The nanobody covered a mixed surface on a putative oxidoreductase: a cluster of arginines, a small glycine-rich loop, and a hydrophobic loop with helices on either side. The structures and outcomes below were all computed, so every statement about binding is a prediction with no affinity measurement behind it.

Target sequence: MSSSLEGHVALVTGAGSGIGRATARALAEAGASVAVAGRRVGRLEELRDELEAEGRKILVLELDVTDEQAVAAAVRSTTEQLGRLDILVNNAGLMLLGPVENADTTDWTRMMDTNVMGLMYMTHAVLPELIRNQGTVVQISSVAARVVGRGSAVYNAAKFAVNGFSEGLRQEVTERGVRVVVIEPGTVETELREHITHAPSKAAITERVAKIRQLQSEDIAAAVLYAVTAPPHATVNEILIRPTDQA

Starting nanobody: QVQLVESGGGLVQAGGSLRLSCAASGRGAGFGVMGWFRQAPGKEREFVAAILTLDGITYYADSVKGRFTISRDNAKNTVYLQMNSLKPEDTAVYYCAAGDEDILSPDPIFFQYWGQGTQVTVSS

In silico complex, binder last:
């Protein structure tokens, strides 16, 4: 299992922390060369240093996915320096939560540009390489693409758009041998690391609330790895994954 | 290893101003979000303000909107809370908080790192 991606190249956006960081690690540890992209270069360099100490090949790319020209350049850099591109993991995103009433709507543009347009730019830019290599695009979506809640309306809209775009794409490229995977995490430790709620002391804020067992970024990375290592005749199109204790 | 150290708290008359600072150490690459929470005696901890460090997008609790301003100095990994027109109801321990991800929400669940707090007392 540890070399199932030997000779493959992956590009992971939002790779500096959370799901993206865990996913880049899992792919590298399975033998892939990994381009790790994001806006916080220092976090990416730390990840590269850790993985290179394990003998893995990591390319660091400073990238804001809302800049379409930068996206095209990052894809070219990946193919030029790593030789090919087989797997895209679209993980970059912003989560701006709050009620619609009295919201600053200019912030909504940033969230839609990153979570929807940036994902679409990345997908568009890599598609020729994925077609050539019979590759896979993985969209890190959310349970927010299936159910909605108070305080997350615009975030819900963005994730619904990701799922809609992804199904349309899947119908276009399946006959070209490209696999489209949508991962829909529920509550994940990168967003709910401490599940520490309204406790009255400093220690209680950093203390875990033991009401539910938390989903970890590594759990999502394992789902991505399962999907991208599936045999060529089988495509994992969608994985919905929640903490067991979360209804 | 990550440490958040608050400063700038103290005693102030109603109508006055204070500026809180929170310096972060042990993280060279920075955080996605930084912010402030407060807790008055006998009350639950409540959100005050937060800022996405790269985008500069801010969000404020309704109770402080227009009176408090959050800002950040990225070079120093420091966040500030300028508190104007202070009221006795603003009396609380103020906690700096930081999270790894670019998530702007009043829910403390999205903040993984917390300071020890600094006391702000507003007298009438």
């Amino acid at each position: 299992m540890s070399s199932s991606l030997e000779g493959h190249v992956a590009l992971v956006t939002g790779a500096g922390s959370g799901i993206g960081r865990a996913t880049a690690r899992a792919l590298a540890e399975a033998g892939a060369s990994v381009a790790v992209a994001g806006r916080r270069v220092g976090r990416l360099e730390e990840l590269r240093d850790e993985l290179e100490a394990e003998g893995r090949k990591i390319l660091v790319l400073e990238l804001d996915v809302t800049d379409e020209q930068a996206v095209a350049a990052a894809v070219r850099s990946t193919t030029e320096q790593l030789g090919r591109l087989d797997i895209l993991v679209n993980n970059a995103g912003l989560m701006l939560l709050g009620p619609v009433e009295n919201a600053d709507t200019t912030d909504w543009t940033r969230m839609m540009d990153t979570n929807v347009m940036g994902l679409m730019y990345m997908t568009h830019a890599v598609l020729p390489e994925l077609i050539r290599n019979q590759g896979t695009v993985v969209q890190i979506s959310s349970v927010a693409a299936r159910v909605v809640g108070r305080g997350s309306a615009v975030y819900n809209a963005a994730k619904f758009a990701v799922n809609g775009f992804s199904e349309g794409l899947r119908q276009e490229v399946t006959e070209r041998g490209v696999r489209v995977v949508v991962i829909e995490p529920g509550t994940v430790e990168t967003e709910l690391r401490e599940h520490i709620t309204h406790a009255p002391s400093k220690a209680a804020i950093t203390e875990r609330v033991a009401k539910i067992r938390q989903l970890q970024s590594e759990d999502i990375a394992a789902a991505v790895l399962y999907a991208v290592t599936a045999p060529p005749h089988a495509t994992v199109n969608e994985i919905l994954i929640r903490p067991t204790d979360q209804a | 290893q990550v440490q958040l150290v608050e400063s700038g708290g103290g005693l102030v008359q109603a109508g006055g101003s204070l500026r809180l600072s929170c310096a972060a150490s042990g993280r060279g690459a920075g955080f996605g979000v930084m912010g402030w929470f407060r807790q008055a005696p006998g009350k639950e901890r409540e959100f005050v303000a937060a800022i996405l460090t790269l985008d500069g997008i801010t969000y404020y609790a309704d109770s402080v909107k227009g009176r408090f301003t959050i800002s950040r100095d990225n070079a120093k990994n420091t966040v500030y809370l300028q508190m104007n027109s202070l009221k006795p109801e603003d009396t609380a321990v103020y906690y700096c908080a930081a999270g790894d991800e670019d998530i702007l929400s009043p829910d403390p669940i999205f903040f993984q790192y917390w300071g020890q707090g600094t006391q702000v007392t507003v007298s009438s």

Residues are numbered sequentially along each chain, without an antibody numbering scheme. Each round mutated the baseline, meaning the best design up to that point, and was compared with it. Mutations always refer to the binder.

Round 1 tested Ala29Met/Leu54Ile/Thr58Ser. In CDR1, Ala29 rested against the target's Gly42 and Arg43. In CDR2, Leu54 lay on target Arg39 and Arg40, while Thr58 grazed target Asp107. The variant ranked far lower and was dropped. It had no reliable binding pose to inspect. Methionine may have been too long for alanine's spot, or isoleucine's branch near the backbone may have fitted the arginines poorly.

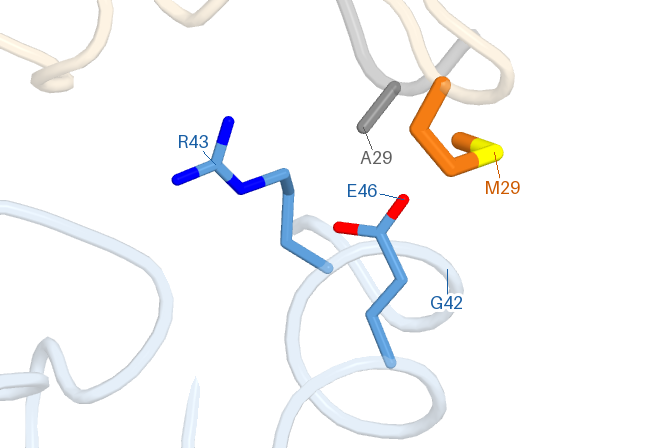
Ala29Met near target Gly42, Arg43 and Glu46, with the old side chain gray, the new one orange and target residues blue. Each close-up shows one of several predicted models, with close polar atoms joined by dashes; only those that persist from model to model count as bonds in the text.

Round 2 tried Gly30Glu/Tyr59Leu. Gly30 in CDR1 only brushed the target's Arg43, and Tyr59 in CDR2 did the same to target Gly98 and Pro99. This pair came out ahead in the prediction and became the baseline. Glu30 packed against target Arg40 and Arg43 and hydrogen-bonded to the backbone of Gly42 and Arg43, whereas Leu59 made no lasting contact. The pose shifted, taking binder Arg27 away from the like-charged target Arg43 and onto Glu46. A carboxylate suits backbone NH groups in a positive neighborhood, so Glu30 was the likelier contributor.

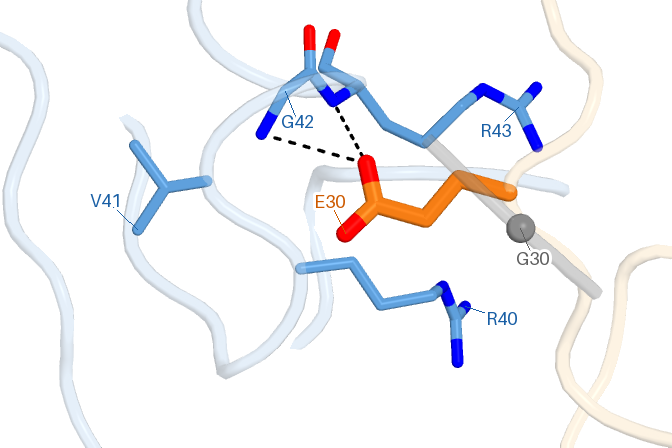
Gly30Glu beside target Arg40, Val41, Gly42 and Arg43.

Round 3 turned to CDR3 with Asp100Asn/Ile103Val/Ile109Arg. Asp100 formed a salt bridge with target Arg43 and backbone hydrogen bonds to Ser17 and Arg40, but also sat near the negative Glu191. Ile103 leaned on target Met95, and Ile109 on target Glu189. The ranking was about level, so the baseline stayed. Asn100 still hydrogen-bonded to Arg43, Val103 still reached Met95, and Arg109 hardly engaged the target. Neutralizing position 100 may have given up an attraction and a repulsion together.

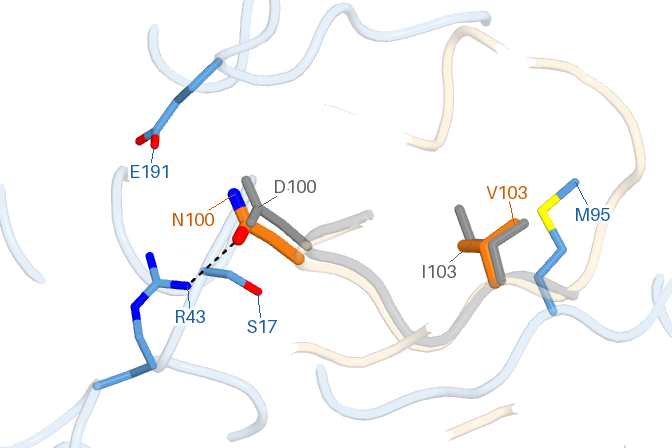
Asp100Asn and Ile103Val with target Ser17, Arg43, Met95 and Glu191.

Round 4 made Asp102Tyr/Gln112Thr, both in CDR3. Asp102 was salt-bridged to target Arg39 and Arg40, touched Leu94 and paired its backbone with that of Met95. Gln112 hydrogen-bonded to target Thr190. Predicted affinity was essentially unchanged, and neither mutation was kept. In a shifted pose, Tyr102 lay against both arginines and Leu94, hydrogen-bonded to Arg40 and retained the backbone pairing, while Thr112 lost steady contact. Position 102 apparently did not need a charge.

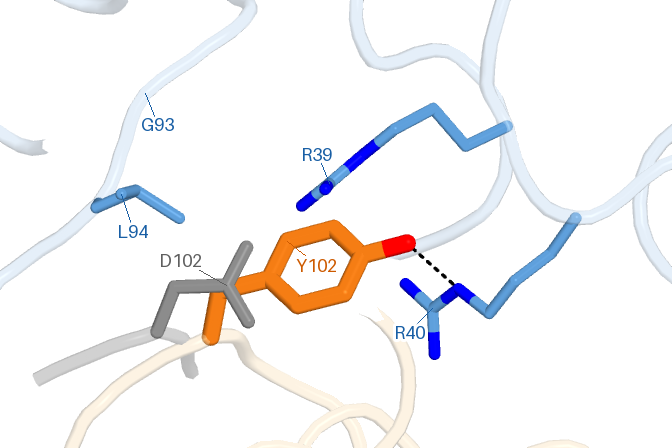
Asp102Tyr among target Arg39, Arg40, Gly93 and Leu94.

Round 5 combined Val33Thr in CDR1 with the reversion Leu59Tyr. Neither old residue touched the target consistently. The prediction was close to a tie, and the baseline held. The pose moved, but Thr33 stayed out of contact and Tyr59 only skimmed target Leu97 and Thr197. Since tyrosine could return at little cost, the gain in round 2 probably came from Glu30.

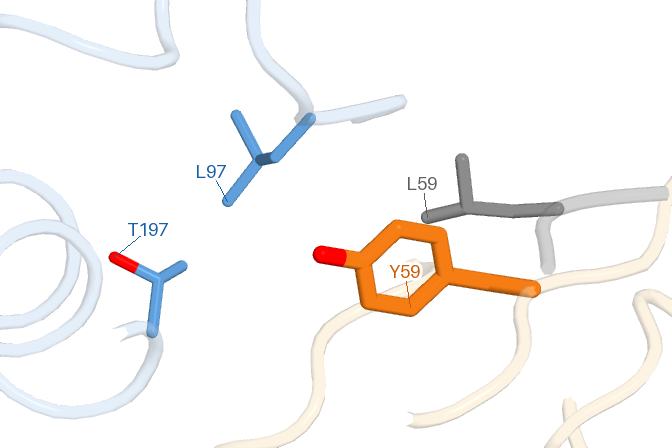
Leu59Tyr near target Leu97 and Thr197.

Round 6 brought Asp102Ser/Pro108Glu/Phe110Leu into CDR3. Asp102 still bridged target Arg39 and Arg40, while Pro108 and Phe110 had no regular partners. The set was predicted to stabilize the complex and was carried forward. Ser102 gave up the salt bridges but kept target Leu94 and the backbone bond to Met95. Glu108 formed a salt bridge with target Lys202, and Leu110 packed on target Glu189. As the pose adjusted, binder Arg27 paired with target Glu50 and binder Leu52 left target Leu96. Putting two idle positions to work plausibly helped, although no single mutation was isolated.

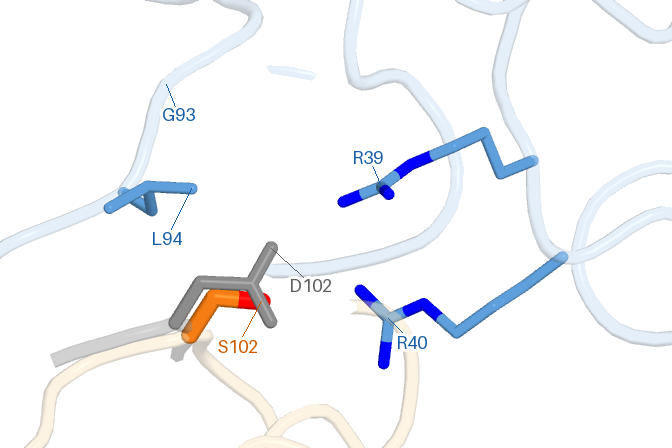
Asp102Ser with target Arg39, Arg40, Gly93 and Leu94.

Round 7 examined Glu30Gly/Ile103Thr. Glu30 was bonded into the target's Arg40 to Arg43 stretch, and Ile103 sat against target Met95. Predicted affinity fell sharply, and the pair was discarded. No dependable pose emerged. Glycine removed the hydrogen-bonding side chain, and threonine put a hydroxyl beside a greasy methionine. The starting design had docked with Gly30, so the reversion alone may not explain the collapse.

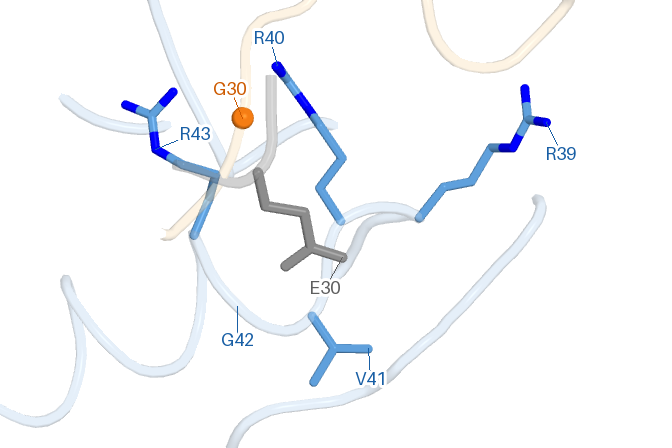
Glu30Gly beside the target stretch from Arg39 to Arg43.

Round 8 introduced Phe31Leu/Asp107Tyr. Phe31 in CDR1 made glancing contact with target Arg40, as did the binder's Asp107 in CDR3 with target Ile196. The variant ranked higher and took over as the baseline. Leu31 remained marginal, but Tyr107 packed on target Leu192, and binder Leu110 now reached Val188 and Leu192. Binder Glu30 also settled against target Gly42. Replacing a carboxylate with an aromatic ring beside a hydrophobic patch seems the likeliest explanation, though Leu31 may have contributed.

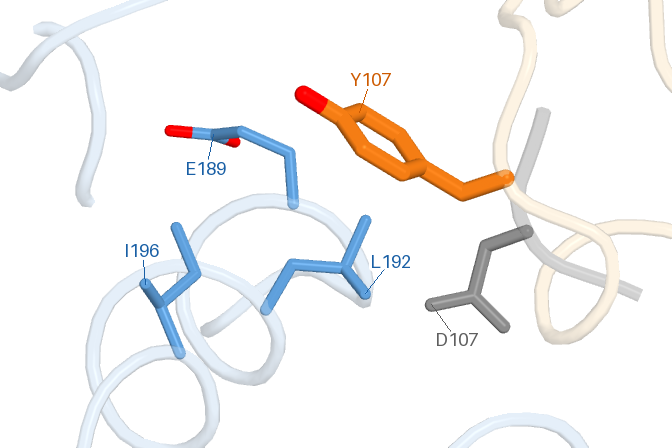
Asp107Tyr with target Glu189, Leu192 and Ile196.

Round 9 paired Ile57Tyr with Leu104Ile. Ile57 in CDR2 lay against the target's Leu96, Asp107 and Arg110. Leu104 in CDR3 also touched target Leu96 and made backbone hydrogen bonds with Met95 and Leu97. The pair was predicted to destabilize the complex strongly and was not kept. Tyr57 lost contact with Arg110, and Ile104 lost the backbone bond to Leu97. Both remained on Leu96, which suggests that being hydrophobic was not enough and that shape mattered here.

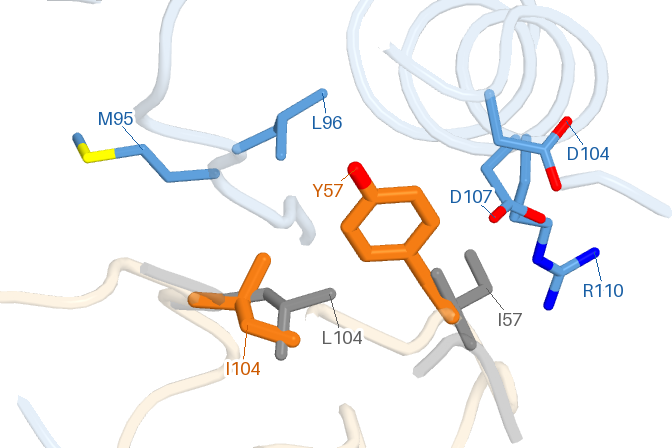
Ile57Tyr and Leu104Ile around target Met95, Leu96, Asp104, Asp107 and Arg110.

Round 10 was Leu31Glu/Tyr107Gly. Leu31 lay at the edge of target Arg40, and Tyr107 covered target Leu192. This design came out far behind in the prediction, leaving the baseline in place. It could not be positioned with confidence. Glycine would remove the ring's packing and loosen CDR3, but earlier designs had docked without that ring, so a charge at the previously hydrophobic position 31 was also suspect.

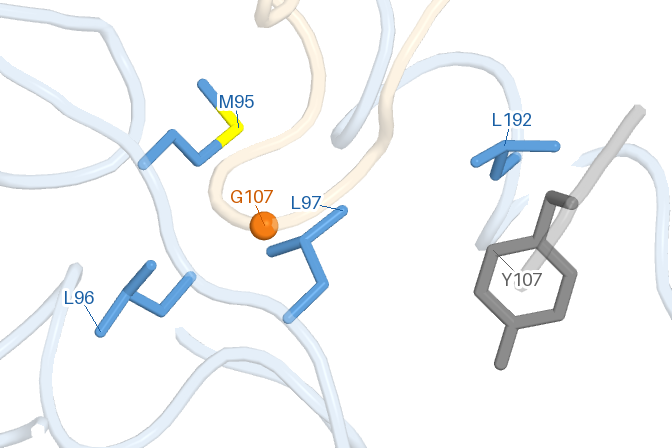
Tyr107Gly, overlaid on the earlier pose, with target Met95, Leu96, Leu97 and Leu192.

Round 11 applied Gly28Glu/Leu54Pro. The backbone of Gly28 in CDR1 hydrogen-bonded to target Arg43, and Leu54 spanned target Arg39 and Arg40. The ranking dropped a long way, and both mutations were rejected. In the altered pose, Glu28 had no stable partner, Pro54 no longer reached Arg39, and binder Arg27 lost target Glu46 and Glu50. Removing a glycine and adding a proline both restrict the backbone, which may have reshaped the loops. Merely putting another acid near the arginines did not create a salt bridge.

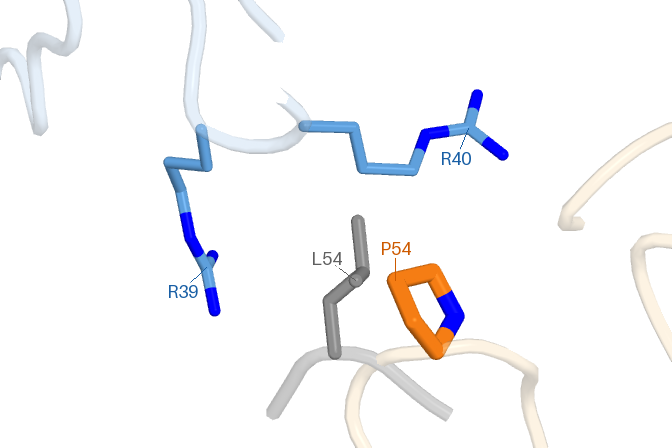
Leu54Pro next to target Arg39 and Arg40.

Round 12 tested Glu30Ile/Ile57Thr. Glu30 held the target backbone at Gly42 and Arg43, and Ile57 contacted target Leu96, Asp107 and Arg110. Predicted affinity fell steeply, so the baseline stood. The variant had no trustworthy pose. Isoleucine's side chain cannot accept hydrogen bonds, and threonine offers Leu96 less nonpolar surface, so either change could have been responsible.

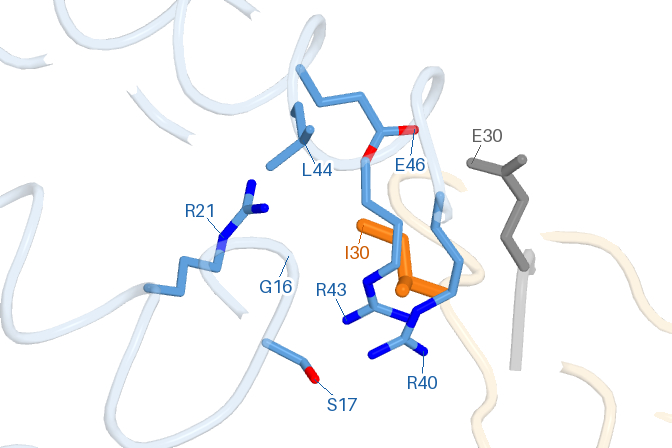
Glu30Ile, overlaid on the earlier pose, near target Ser17, Arg21, Arg40, Arg43 and Glu46.

Round 13 used Ile57Glu/Asp100Asn/Glu101Thr. Ile57 had the same partners as before, and Asp100 was salt-bridged to target Arg43. Glu101 in CDR3 hydrogen-bonded to target Ser17 and the backbone of Gly18. The trio ranked much lower and was set aside. Its placement on the target was uncertain. Asn100 had been tolerated in round 3, albeit in a different background, which points toward the other two. Glu57 would bring a negative charge up to target Asp107, and Thr101 was probably too short to replace glutamate's bonds.

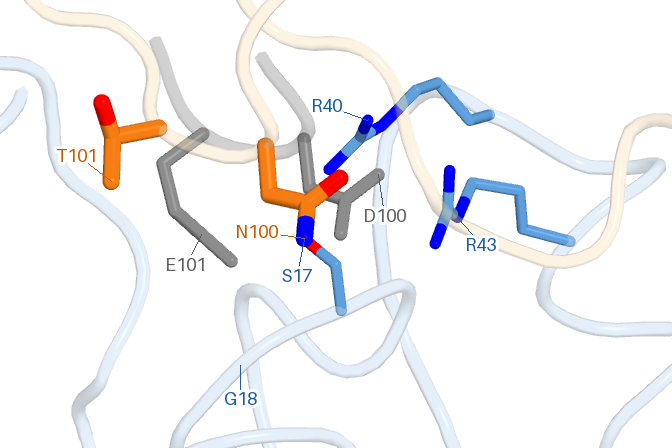
Glu101Thr and Asp100Asn, overlaid on the earlier pose, with target Ser17, Gly18, Arg40 and Arg43.

Round 14 tried Glu30Tyr/Leu31Asn/Asp100Arg. Glu30 and Asp100 both engaged target Arg40 and Arg43, while Leu31 just grazed Arg40. The combination was predicted to destabilize the complex badly and went no further. No convincing pose was found. Removing two acids and pushing an arginine toward an arginine cluster probably spoiled the charge match, and the polar Asn31 may have added to the damage.

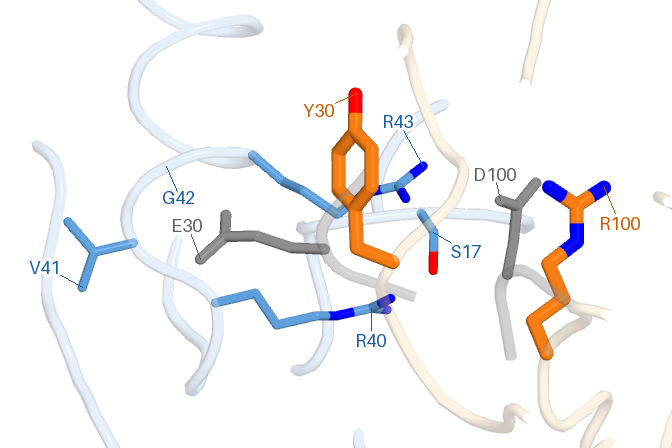
Glu30Tyr and Asp100Arg, overlaid on the earlier pose, with target Ser17 and Arg40 through Arg43.

Round 15 made Ile103Leu/Gln112Trp. Ile103 rested on target Met95, and Gln112 by now only brushed target Arg213. The design finished far behind in the prediction and was dropped. It gave no reliable pose, and the old contacts offer little explanation. Tryptophan may have been too bulky, or position 103 may prefer the branching that isoleucine and valine share, though that alone would not account for the Thr103 variant.

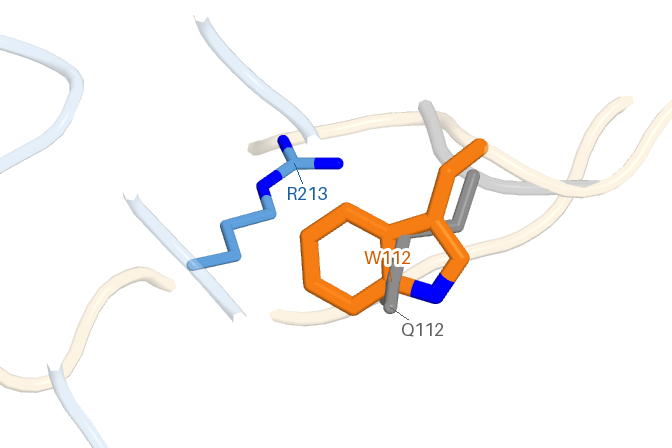
Gln112Trp, overlaid on the earlier pose, beside target Arg213.

Round 16 examined Leu104Arg/Ile109Phe. Leu104 packed on target Leu96 and paired its backbone with Met95 and Leu97. Ile109 now nestled among target Leu192, Ile205, Thr206 and Val209. Predicted affinity fell a great deal, and the baseline was retained. Arg104 gained a salt bridge with target Asp107 but lost the Leu96 packing and the backbone pairing. Phe109 stayed on the hydrophobic patch, trading Thr206 for Ile196. The pose shifted, and binder Ser102 and Ile103 came off target Leu94 and Met95. The new salt bridge apparently could not make up for peeling CDR3 away from that loop.

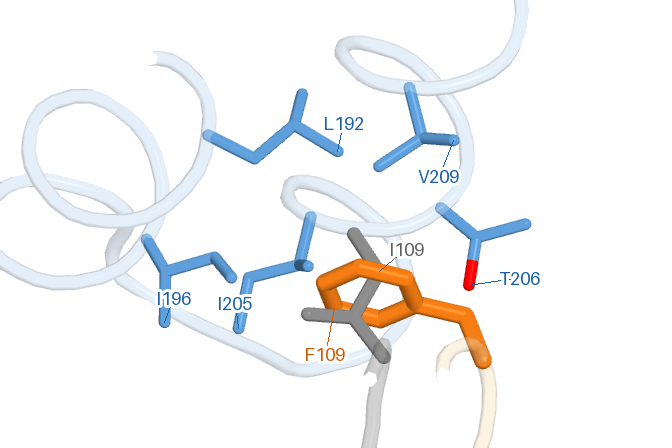
Ile109Phe among target Leu192, Ile196, Ile205, Thr206 and Val209.

The best design overall came from round 8 and carried Gly30Glu/Phe31Leu/Tyr59Leu/Asp102Ser/Asp107Tyr/Pro108Glu/Phe110Leu. It ranked far higher than the starting nanobody, and its interface was predicted with confidence.

Final nanobody: QVQLVESGGGLVQAGGSLRLSCAASGRGAELGVMGWFRQAPGKEREFVAAILTLDGITLYADSVKGRFTISRDNAKNTVYLQMNSLKPEDTAVYYCAAGDESILSPYEILFQYWGQGTQVTVSS

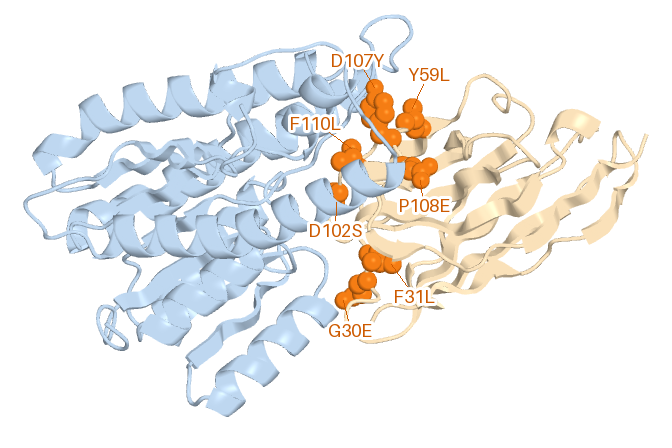
The whole final complex, with the target pale blue, the binder pale orange and side chains that differ from the start as orange spheres.

For this target, the predictions favor a binder that engages three regions. At the arginine cluster and glycine-rich loop, they favor the binder's acidic Glu30, Asp55, Asp100 and Glu101, with Leu54 lying across the arginines and Gly28 left as glycine. Not every salt bridge there seemed necessary, since position 102 accepted serine or tyrosine.

Along the target's Leu94 to Leu97 loop, they favor backbone pairing from binder positions 102 and 104, backed by well-fitted aliphatic side chains: Ile57, isoleucine or valine at 103, and Leu104. On the patch formed by target Val188, Leu192, Ile205 and Val209, they favor nonpolar packing from binder Tyr107, Ile109 and Leu110. Binder Glu108 and Arg27 add salt bridges at the edges, to target Lys202 and Glu50.

Because mutations came in groups, the warnings are less certain for any one position. The predictions argue against replacing Glu30, Leu54, Ile57 or Leu104, making position 31 polar, and aiming positive charge at the arginine cluster. They also disfavor giving up backbone pairing with the hydrophobic loop in exchange for a salt bridge.